# Interface edits in a minibinder against Halococcus replication factor A

Target, replication factor A from Halococcus (possibly a single domain): MAGEAQTQNNAEIGGSSGSGGSGVDYPTGCAAINSTGRWLDMEVEVLELWDYSSVDAIGQGGLLGDSSGYIRFVTWASSDLDELKEGQSYALESVVTGEFDGNYTVKLNSETEITEISGPAAERDHLAADGDTAVALGTIDSADNWIDVKAEVDQLWEPSTDSIAQAGLLSSRSGSIKFVSWVTSDLPELEEGETYRLENVVTDEYEGRYSVKLTSETEIEQLNGVVAVTK

Starting binder, 89 residues: MSEKEKEIKALKEILQFLKKILTTKKQLQYNVLMDALRDKIEEISDKELKEKLFRIIDKIKGKKPNSETAAKLIEEMIELVEEYLRENQ

Predicted structure:
């Protein structure tokens, strides 16, 4: 069973996409999830289902999305929930948030109510990455997490020390973050104005500001086109 | 089912998680399995085993998810659970 909610009042703060309400019980957007142990309601499309058949305790696992972004999920087999179908949208009542290494999830359990909903499919603009594991830059809020990101190199700065190969600013629609690439990492040079997928970067924090470090494990793929990363 | 039988079932499920994690190359899928694994470990009644498993998970935090280092730590957890199962049948 998921732990208790640790953030103050977050379960009562729903996502507001319209006239902004004073209300409670609004569905929470995928991008607004930033803490563990919260019980909340969502309206999502099942974007992907993954093969967890080798793990008897898991009913289903995969990726959920809405107009704000996406989030991974799992259901417990013991909860005996209705089967979710890829491409179908649902109102989920009483899901619980989880997290590992700064990467958030939602868990459906025996308290969760699932209602199939009709309407437009989840916004596909944030799905341009199609099963993309990249984390939205604006959601980075802790250090020492291994993540994937997609971003344009907005600026390159003069390295401040001999140990730095490159430093600068990465940007996307979801925000901006500093980056550092170390000489010892021996990575391909990023070019200002170009767009990349950077896999296996590590988050860092200094005086309340976050950054990402490219390491020798970082994989760099240059992208040709618009980066569609939601927050 | 007896308390011991429930414990053994939970430990066997934990082994399934650990083995799946070892073969999971995508970070999204790895991280959801790790989060779910912690929930499953919390169900273990043996406090010493539970603490040992959580300590290893703490060492995994901050490591590259599909790295050789993380894999060795996951294999250490597998060995602990398998040894416990052998001794407690």
């Amino acid at each position: 069973m998921a732990g208790e909610a640790q953030t103050q009042n977050n379960a009562e703060i729903g996502g507001s996409s319209g006239s902004g309400g004073s209300g409670v019980d609004y569905p929470t957007g995928c991008a607004a999830i930033n803490s563990t142990g919260r019980w909340l309601d969502m309206e999502v499309e099942v974007l992907e289902l993954w093969d967890y058949s080798s793990v008897d305790a898991i009913g289903q696992g995969g990726l959920l999305g809405d107009s704000s972004g996406y989030i991974r999920f799992v259901t417990w087999a013991s909860s005996d929930l209705d089967e979710l179908k890829e491409g179908q949208s649902y109102a989920l009542e009483s899901v619980v948030t989880g997290e590992f290494d700064g990467n958030y999830t939602v868990k459906l359990n025996s308290e969760t109510e699932i209602t199939e909903i009709s309407g437009p499919a989840a916004e596909r603009d944030h799905l341009a990455a199609d099963g993309d594991t990249a984390v939205a830059l604006g959601t980075i809020d802790s250090a020492d997490n291994w993540i994937d990101v997609k971003a344009e190199v907005d600026q390159l700065w003069e390295p401040s020390t001999d140990s730095i190969a490159q430093a600068g600013l990465l940007s996307s629609r979801s925000g901006s973050i500093k980056f550092v690439s170390w000489v010892t990492s021996d990575l391909p040079e990023l070019e200002e104005g170009e767009t990349y997928r950077l896999e296996n970067v590590v988050t860092d924090e200094y005086e309340g500001r976050y950054s990402v470090k490219l390491t020798s494990e970082t994989e760099i793929e240059q992208l040709n086109g618009v980066v569609a990363v939601t927050k | 089912m007896s308390e011991k039988e429930k414990e053994i079932k939970a430990l066997k499920e934990i082994l399934q998680f650990l083995k799946k994690i070892l073969t999971t190359k995508k970070q999204l899928q790895y991280n959801v399995l790790m989060d779910a694994l912690r929930d499953k470990i919390e169900e273990i009644s043996d406090k010493e085993l539970k603490e040992k498993l959580f300590r290893i998970i703490d060492k995994i935090k901050g490591k590259k998810p599909n790295s050789e280092t993380a894999a060795k730590l996951i294999e250490e957890m597998i060995e602990l659970v398998e040894e416990y199962l052998r001794e407690n049948q």

The site lay on target strands and loops bearing the aromatic residues Trp50, Tyr52, Trp76, Phe100 and Trp146, interspersed with charged ones such as Arg72, Glu99 and Lys107. The binder's helix 2 ran across it, helix 1 met the target loop around Val55, and the loop after helix 3 reached the target's Asp101 and Trp146.

All structures and binding outcomes described here were computed, not measured. Each design was made from, and compared with, the best one so far, called the template.

## Helices 1 and 2 around the target's Trp76

Design 1 carried F17E/Q29E/D35Y. In the starting binder, Phe17 rested on the target's Val55, Ile58 and Trp76, and Gln29 lay against its Trp50 with a backbone hydrogen bond to Tyr52. Binder Asp35 touched the target's Gly98, hydrogen-bonded to Thr105 and the Glu99 backbone, and formed a salt bridge with Lys107. Predicted affinity was lower. The pose shifted, and although Glu29 kept the old contacts, Glu17 gave up the target's Ile58 and Trp76 while bonding to Ser54. Tyr35 reached the target's Val74 but lost the polar bonds. Either a charge beside a hydrophobic patch or the missing salt bridge could have been responsible.

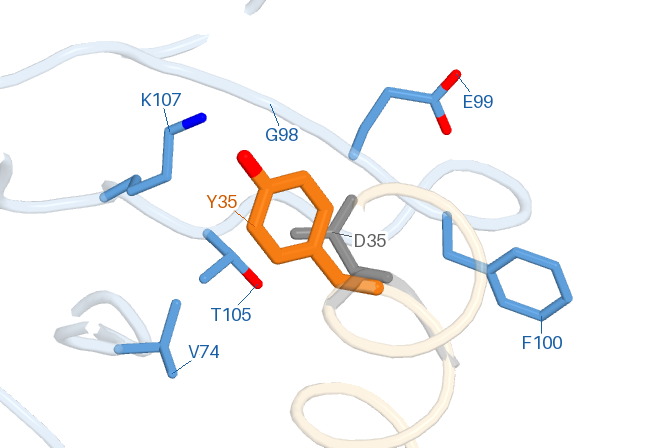
D35Y with the target's Val74, Glu99, Thr105 and Lys107; close-ups show the old side chain in gray, the new one in orange and target residues in blue. The close-ups each come from a single predicted structure, whose polar contacts are dashed; a bond that most other predictions lack is treated as absent in the text.

Design 2 introduced K40F in helix 2, where the lysine only grazed the target's Ala57. It came out behind in the prediction. The new ring settled against the target's Ala57 and Trp76, but binder Phe17 lost Trp76, and binder Val32 lost Trp50 and Thr105. The added bulk may have displaced existing packing.

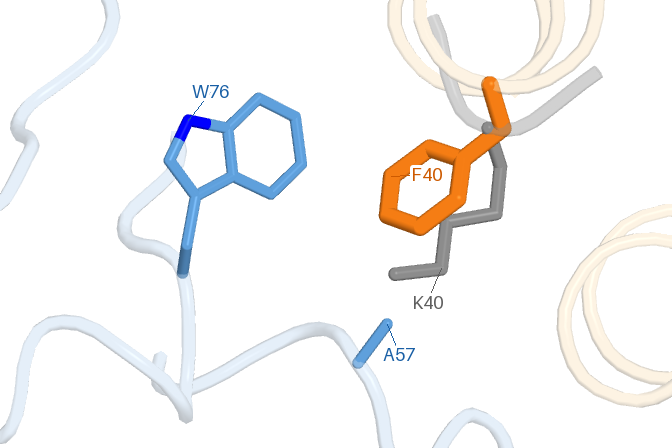
K40F beside the target's Ala57 and Trp76.

In design 3, F17M replaced the helix 1 ring that touched the target's Val55, Ile58 and Trp76. Predicted affinity fell, and the starting binder remained the template. Methionine retained Val55 and Trp76 but not Ile58, possibly a poorer fit to this patch, though that alone need not explain the result.

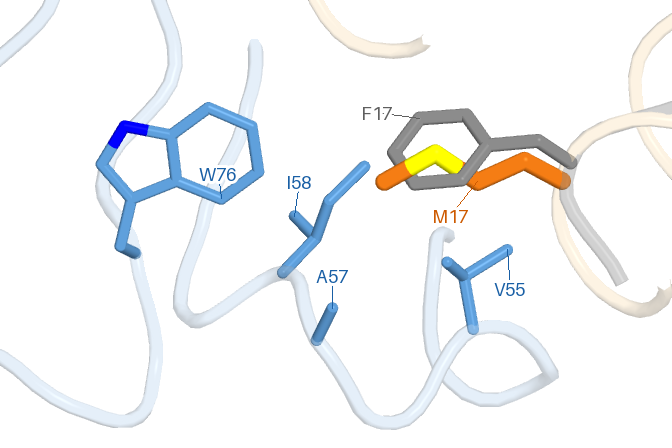
F17M among the target's Val55, Ala57, Ile58 and Trp76.

## The start of helix 2

Design 4 made the edit L28Q, at a leucine lying against the target's Trp50, Arg72 and Thr133. It came out ahead in the prediction and became the template. Glutamine still lay against Trp50 and Arg72, and now also hydrogen-bonded to the arginine. An amide can accept a bond from a guanidinium group, which leucine cannot, and this probably suited the partly polar spot. Elsewhere, binder Val32 and Asp35 lost their links to the target's Thr105.

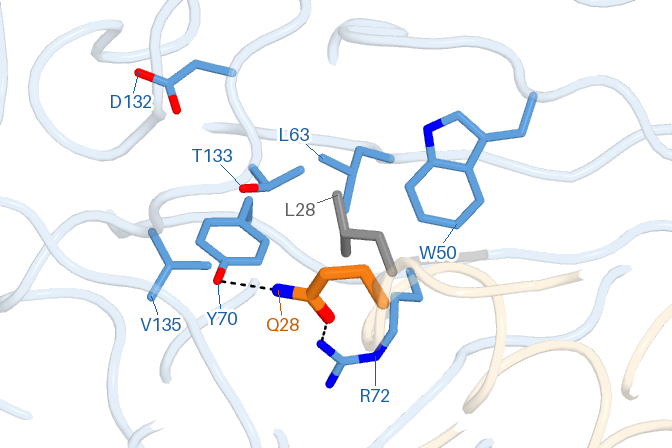
L28Q with the target's Trp50, Arg72 and Thr133.

Design 5 placed N31Y one turn further along, where the template's asparagine touched only the target's Asn103. Predicted affinity was higher, and the edit was carried forward. Tyrosine kept that contact, packed against the target's Phe100 and hydrogen-bonded to the Trp146 backbone. The larger ring likely filled space that asparagine had left open.

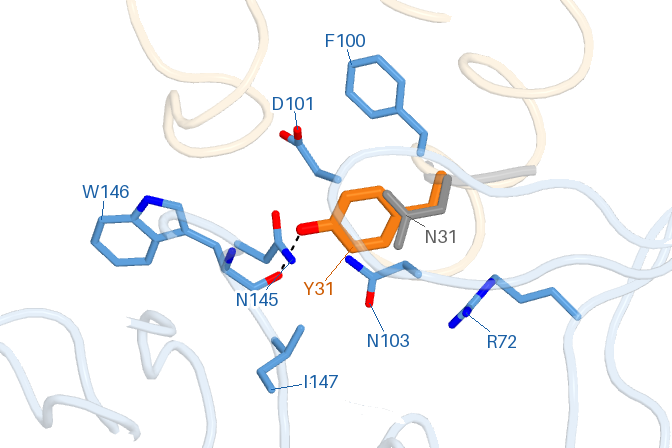
N31Y near the target's Phe100, Asn103 and Trp146.

## The middle of helix 2

Design 6 combined D35M/R38Q/K64Q. Binder Asp35 touched the target's Gly98, bonded to the Glu99 backbone and paired with Lys107. Binder Arg38 bonded to the same backbone and touched Phe100, while Lys64, in the loop after helix 3, lay on the target's Trp146 and paired with Glu217. Together the edits raised predicted affinity, and this design became the template. Met35 stretched across the target's Gly98, Glu99, Thr105 and Lys107, Gln38 kept the backbone bond, and Gln64 stayed on Trp146. Both salt bridges were gone. Exposed ion pairs often contribute little, so nonpolar packing may have outweighed them, but no edit could be credited individually.

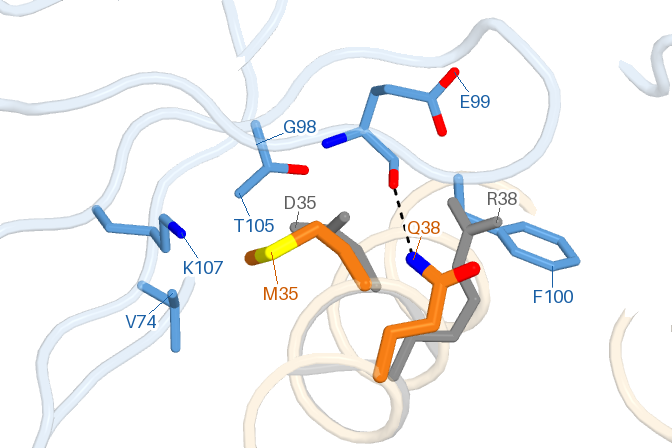
D35M and R38Q with the target's Gly98, Glu99, Phe100, Thr105 and Lys107.

Design 7 carried A36V/I57L/K72R. Binder Ala36 sat against the target's Trp76, Ile57 in helix 3 brushed its Phe100, and Lys72 in helix 4 had no stable target contact. The combination finished behind the template in the prediction. Val36 still touched Trp76, Leu57 packed on Phe100, and the new arginine made no stable contact. However, binder Asp39 and Lys40 both lost Trp76, suggesting crowding around that ring.

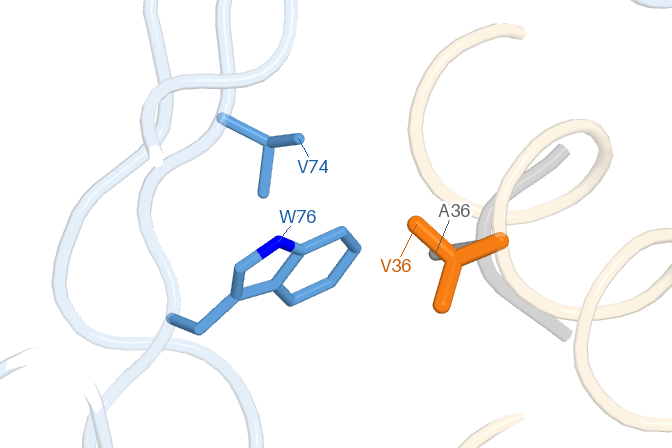
A36V next to the target's Val74 and Trp76.

In design 8, M34A shortened a side chain that lay on the target's Phe100. Predicted affinity was far lower. Alanine still touched the ring, but the pose shifted: binder Gln29 lost its backbone bond to the target's Tyr52, and binder Asp39 and Lys40 came off Trp76. Losses so far apart suggested that the long methionine helped seat the whole helix.

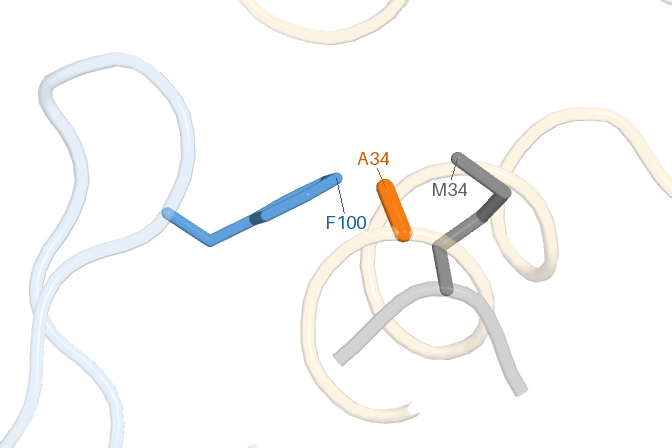
M34A and the target's Phe100, with the old binder superimposed on the new pose.

Design 9 carried A36V alone, at the alanine facing the target's Trp76. The prediction placed it behind the template. Valine added contact with the target's Val74, yet binder Asp39 and Lys40 again lost Trp76, and binder Val32 lost Trp50. The branched side chain probably held the helix away from the surface, and it may account for at least part of the result in design 7.

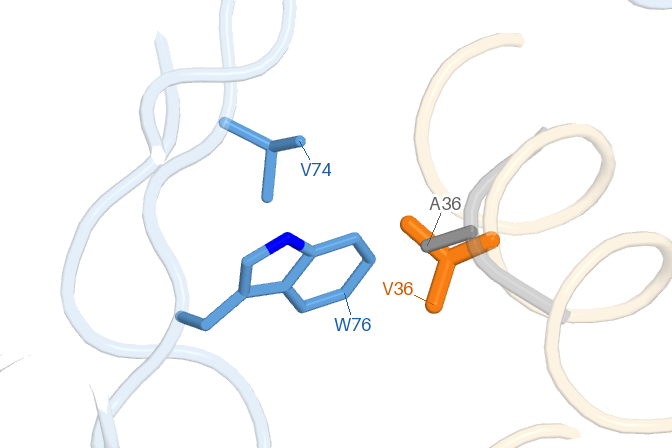
A36V with the target's Val74 and Trp76.

## Helix 1 and the target's Val55 loop

Design 10 introduced F17V. In this template the phenylalanine touched the target's Val55, Ala57 and Ile58, but no longer Trp76. Predicted affinity was about the same, and the edit was not kept. Valine only grazed Val55, and binder Lys40 lost Trp76. The contacts did not explain why valine was tolerated when methionine had fared worse, although the two were tried on different templates.

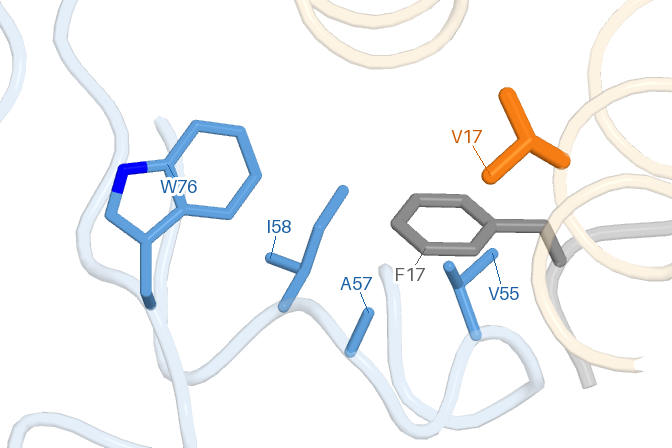
F17V facing the target's Val55, Ala57, Ile58 and Trp76.

Design 11 combined E13L/T24V/A71N. Binder Glu13 made marginal contact with the target's Ala57, while Thr24 in a loop and Ala71 in helix 4 had no stable contact. The design came out level in the prediction, leaving the template in place. Leu13 just brushed the target's Asp56 and Ala57, and the other two positions stayed clear, so all three were probably too peripheral to matter much.

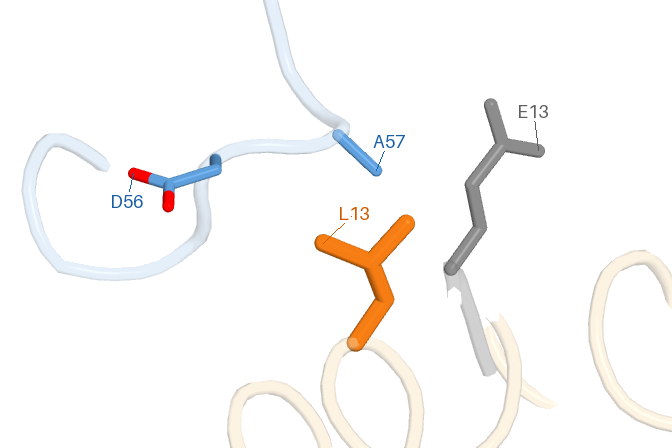
E13L near the target's Asp56 and Ala57.

Design 12 carried Q16D/M35N/G62K. Binder Gln16 touched the target's Val55 and hydrogen-bonded to both the side chain and backbone of Asp56. Binder Met35 spanned the target's Gly98, Glu99, Thr105 and Lys107, and Gly62 bonded through its backbone to Asp101. Predicted affinity dropped. Asp16 lost the hydrogen bonds and put a negative charge beside Asp56, while Asn35 bonded to the Glu99 backbone but no longer reached Thr105 or Lys107. Lys62 kept the backbone bond and added a salt bridge to Asp101. Charge repulsion and reduced packing were both plausible causes and could not be separated.

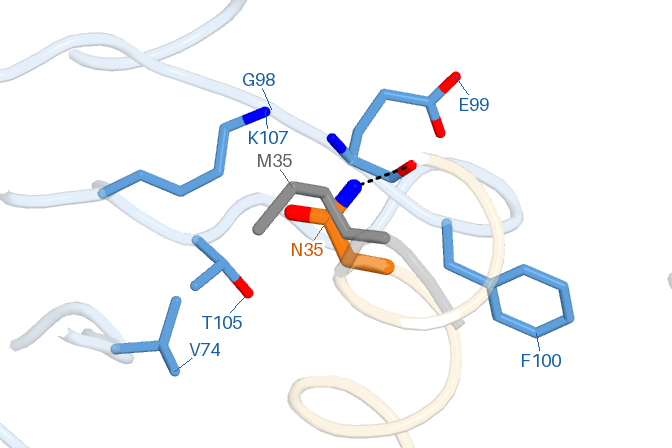
M35N with the target's Gly98, Glu99, Thr105 and Lys107.

## Helix 3 and the loop before helix 2

In design 13, I56K altered a helix 3 residue with no stable target contact. Predicted affinity was essentially unchanged, and the edit was not adopted. Lysine made no stable contact either, consistent with a position outside the interface.

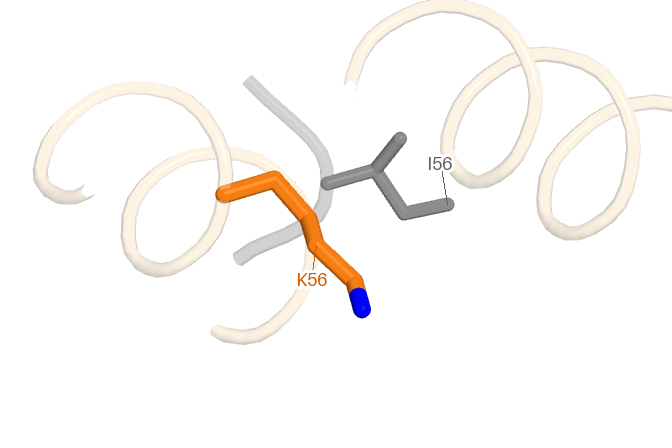
I56K, with no target residue close enough to be drawn.

Design 14 combined K26H/Q38M/I60Y. Binder Lys26 formed a salt bridge with the target's Glu199, Gln38 bonded to its Glu99 backbone, and Ile60 lightly touched its Phe100. This design trailed the template in the prediction. His26 lay against the target's Ser174 instead, Met38 traded the hydrogen bond for contact with Phe100, and Tyr60 had no stable contact. Binder Gln27 gained contacts with the target's Gly138 and Gly175, but these apparently did not offset the lost polar interactions.

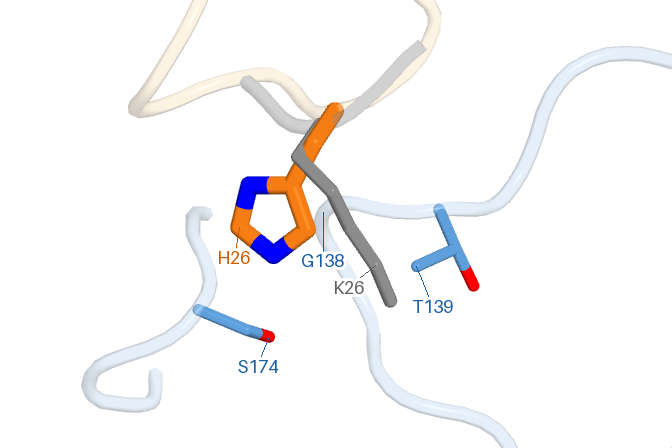
K26H near the target's Gly138, Thr139 and Ser174, with the old binder superimposed on the new pose.

Design 15 made the edit I57V, at the helix 3 isoleucine that grazed the target's Phe100. It came out roughly even in the prediction and was not kept. Valine grazed the same ring, so the missing methyl group probably contributed little.

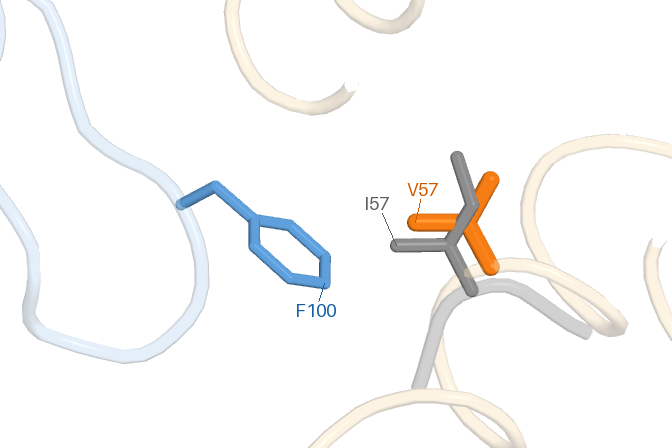
I57V beside the target's Phe100.

## The interface as a whole

The best design overall was design 6, carrying L28Q/N31Y/D35M/R38Q/K64Q. Its predicted affinity was far higher than that of the starting binder, and its interface was modelled with confidence.

Final binder: MSEKEKEIKALKEILQFLKKILTTKKQQQYYVLMMALQDKIEEISDKELKEKLFRIIDKIKGKQPNSETAAKLIEEMIELVEEYLRENQ

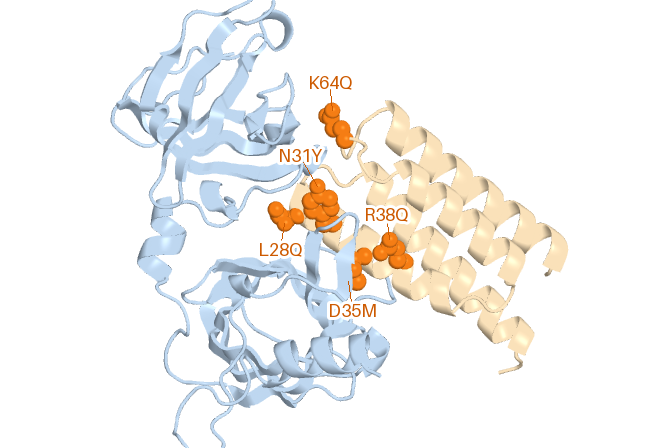
The final complex, with the target in pale blue, the binder in pale orange and the side chains that differ from the start as orange spheres.

The predictions favored a closely seated helix 2. At binder position 28 they preferred an amide able to bond to the target's Arg72, at 31 an aromatic ring against Phe100 and Asn103, and at 34 a long hydrophobic side chain on Phe100. Position 36 fared better as a small alanine against the target's Trp76. Methionine at 35 and glutamine at 38 and 64 were favored only as a set.

Binder Val32 and Leu33, both on the target's Tyr52, and the salt bridge from binder Asp39 to target Lys107 persisted but were never varied. Binder Gln16 and Lys26 supplied polar contacts to the target's Asp56 and Glu199 that may be worth retaining, though each was changed only alongside other edits.

The predictions disfavored truncating binder Met34, adding bulk at positions 36 or 40 near the target's Trp76 and, less certainly, placing an acid beside its Asp56. Extra contacts at an edited residue did not improve predicted affinity when they came with a loss of existing packing on Trp50 and Trp76.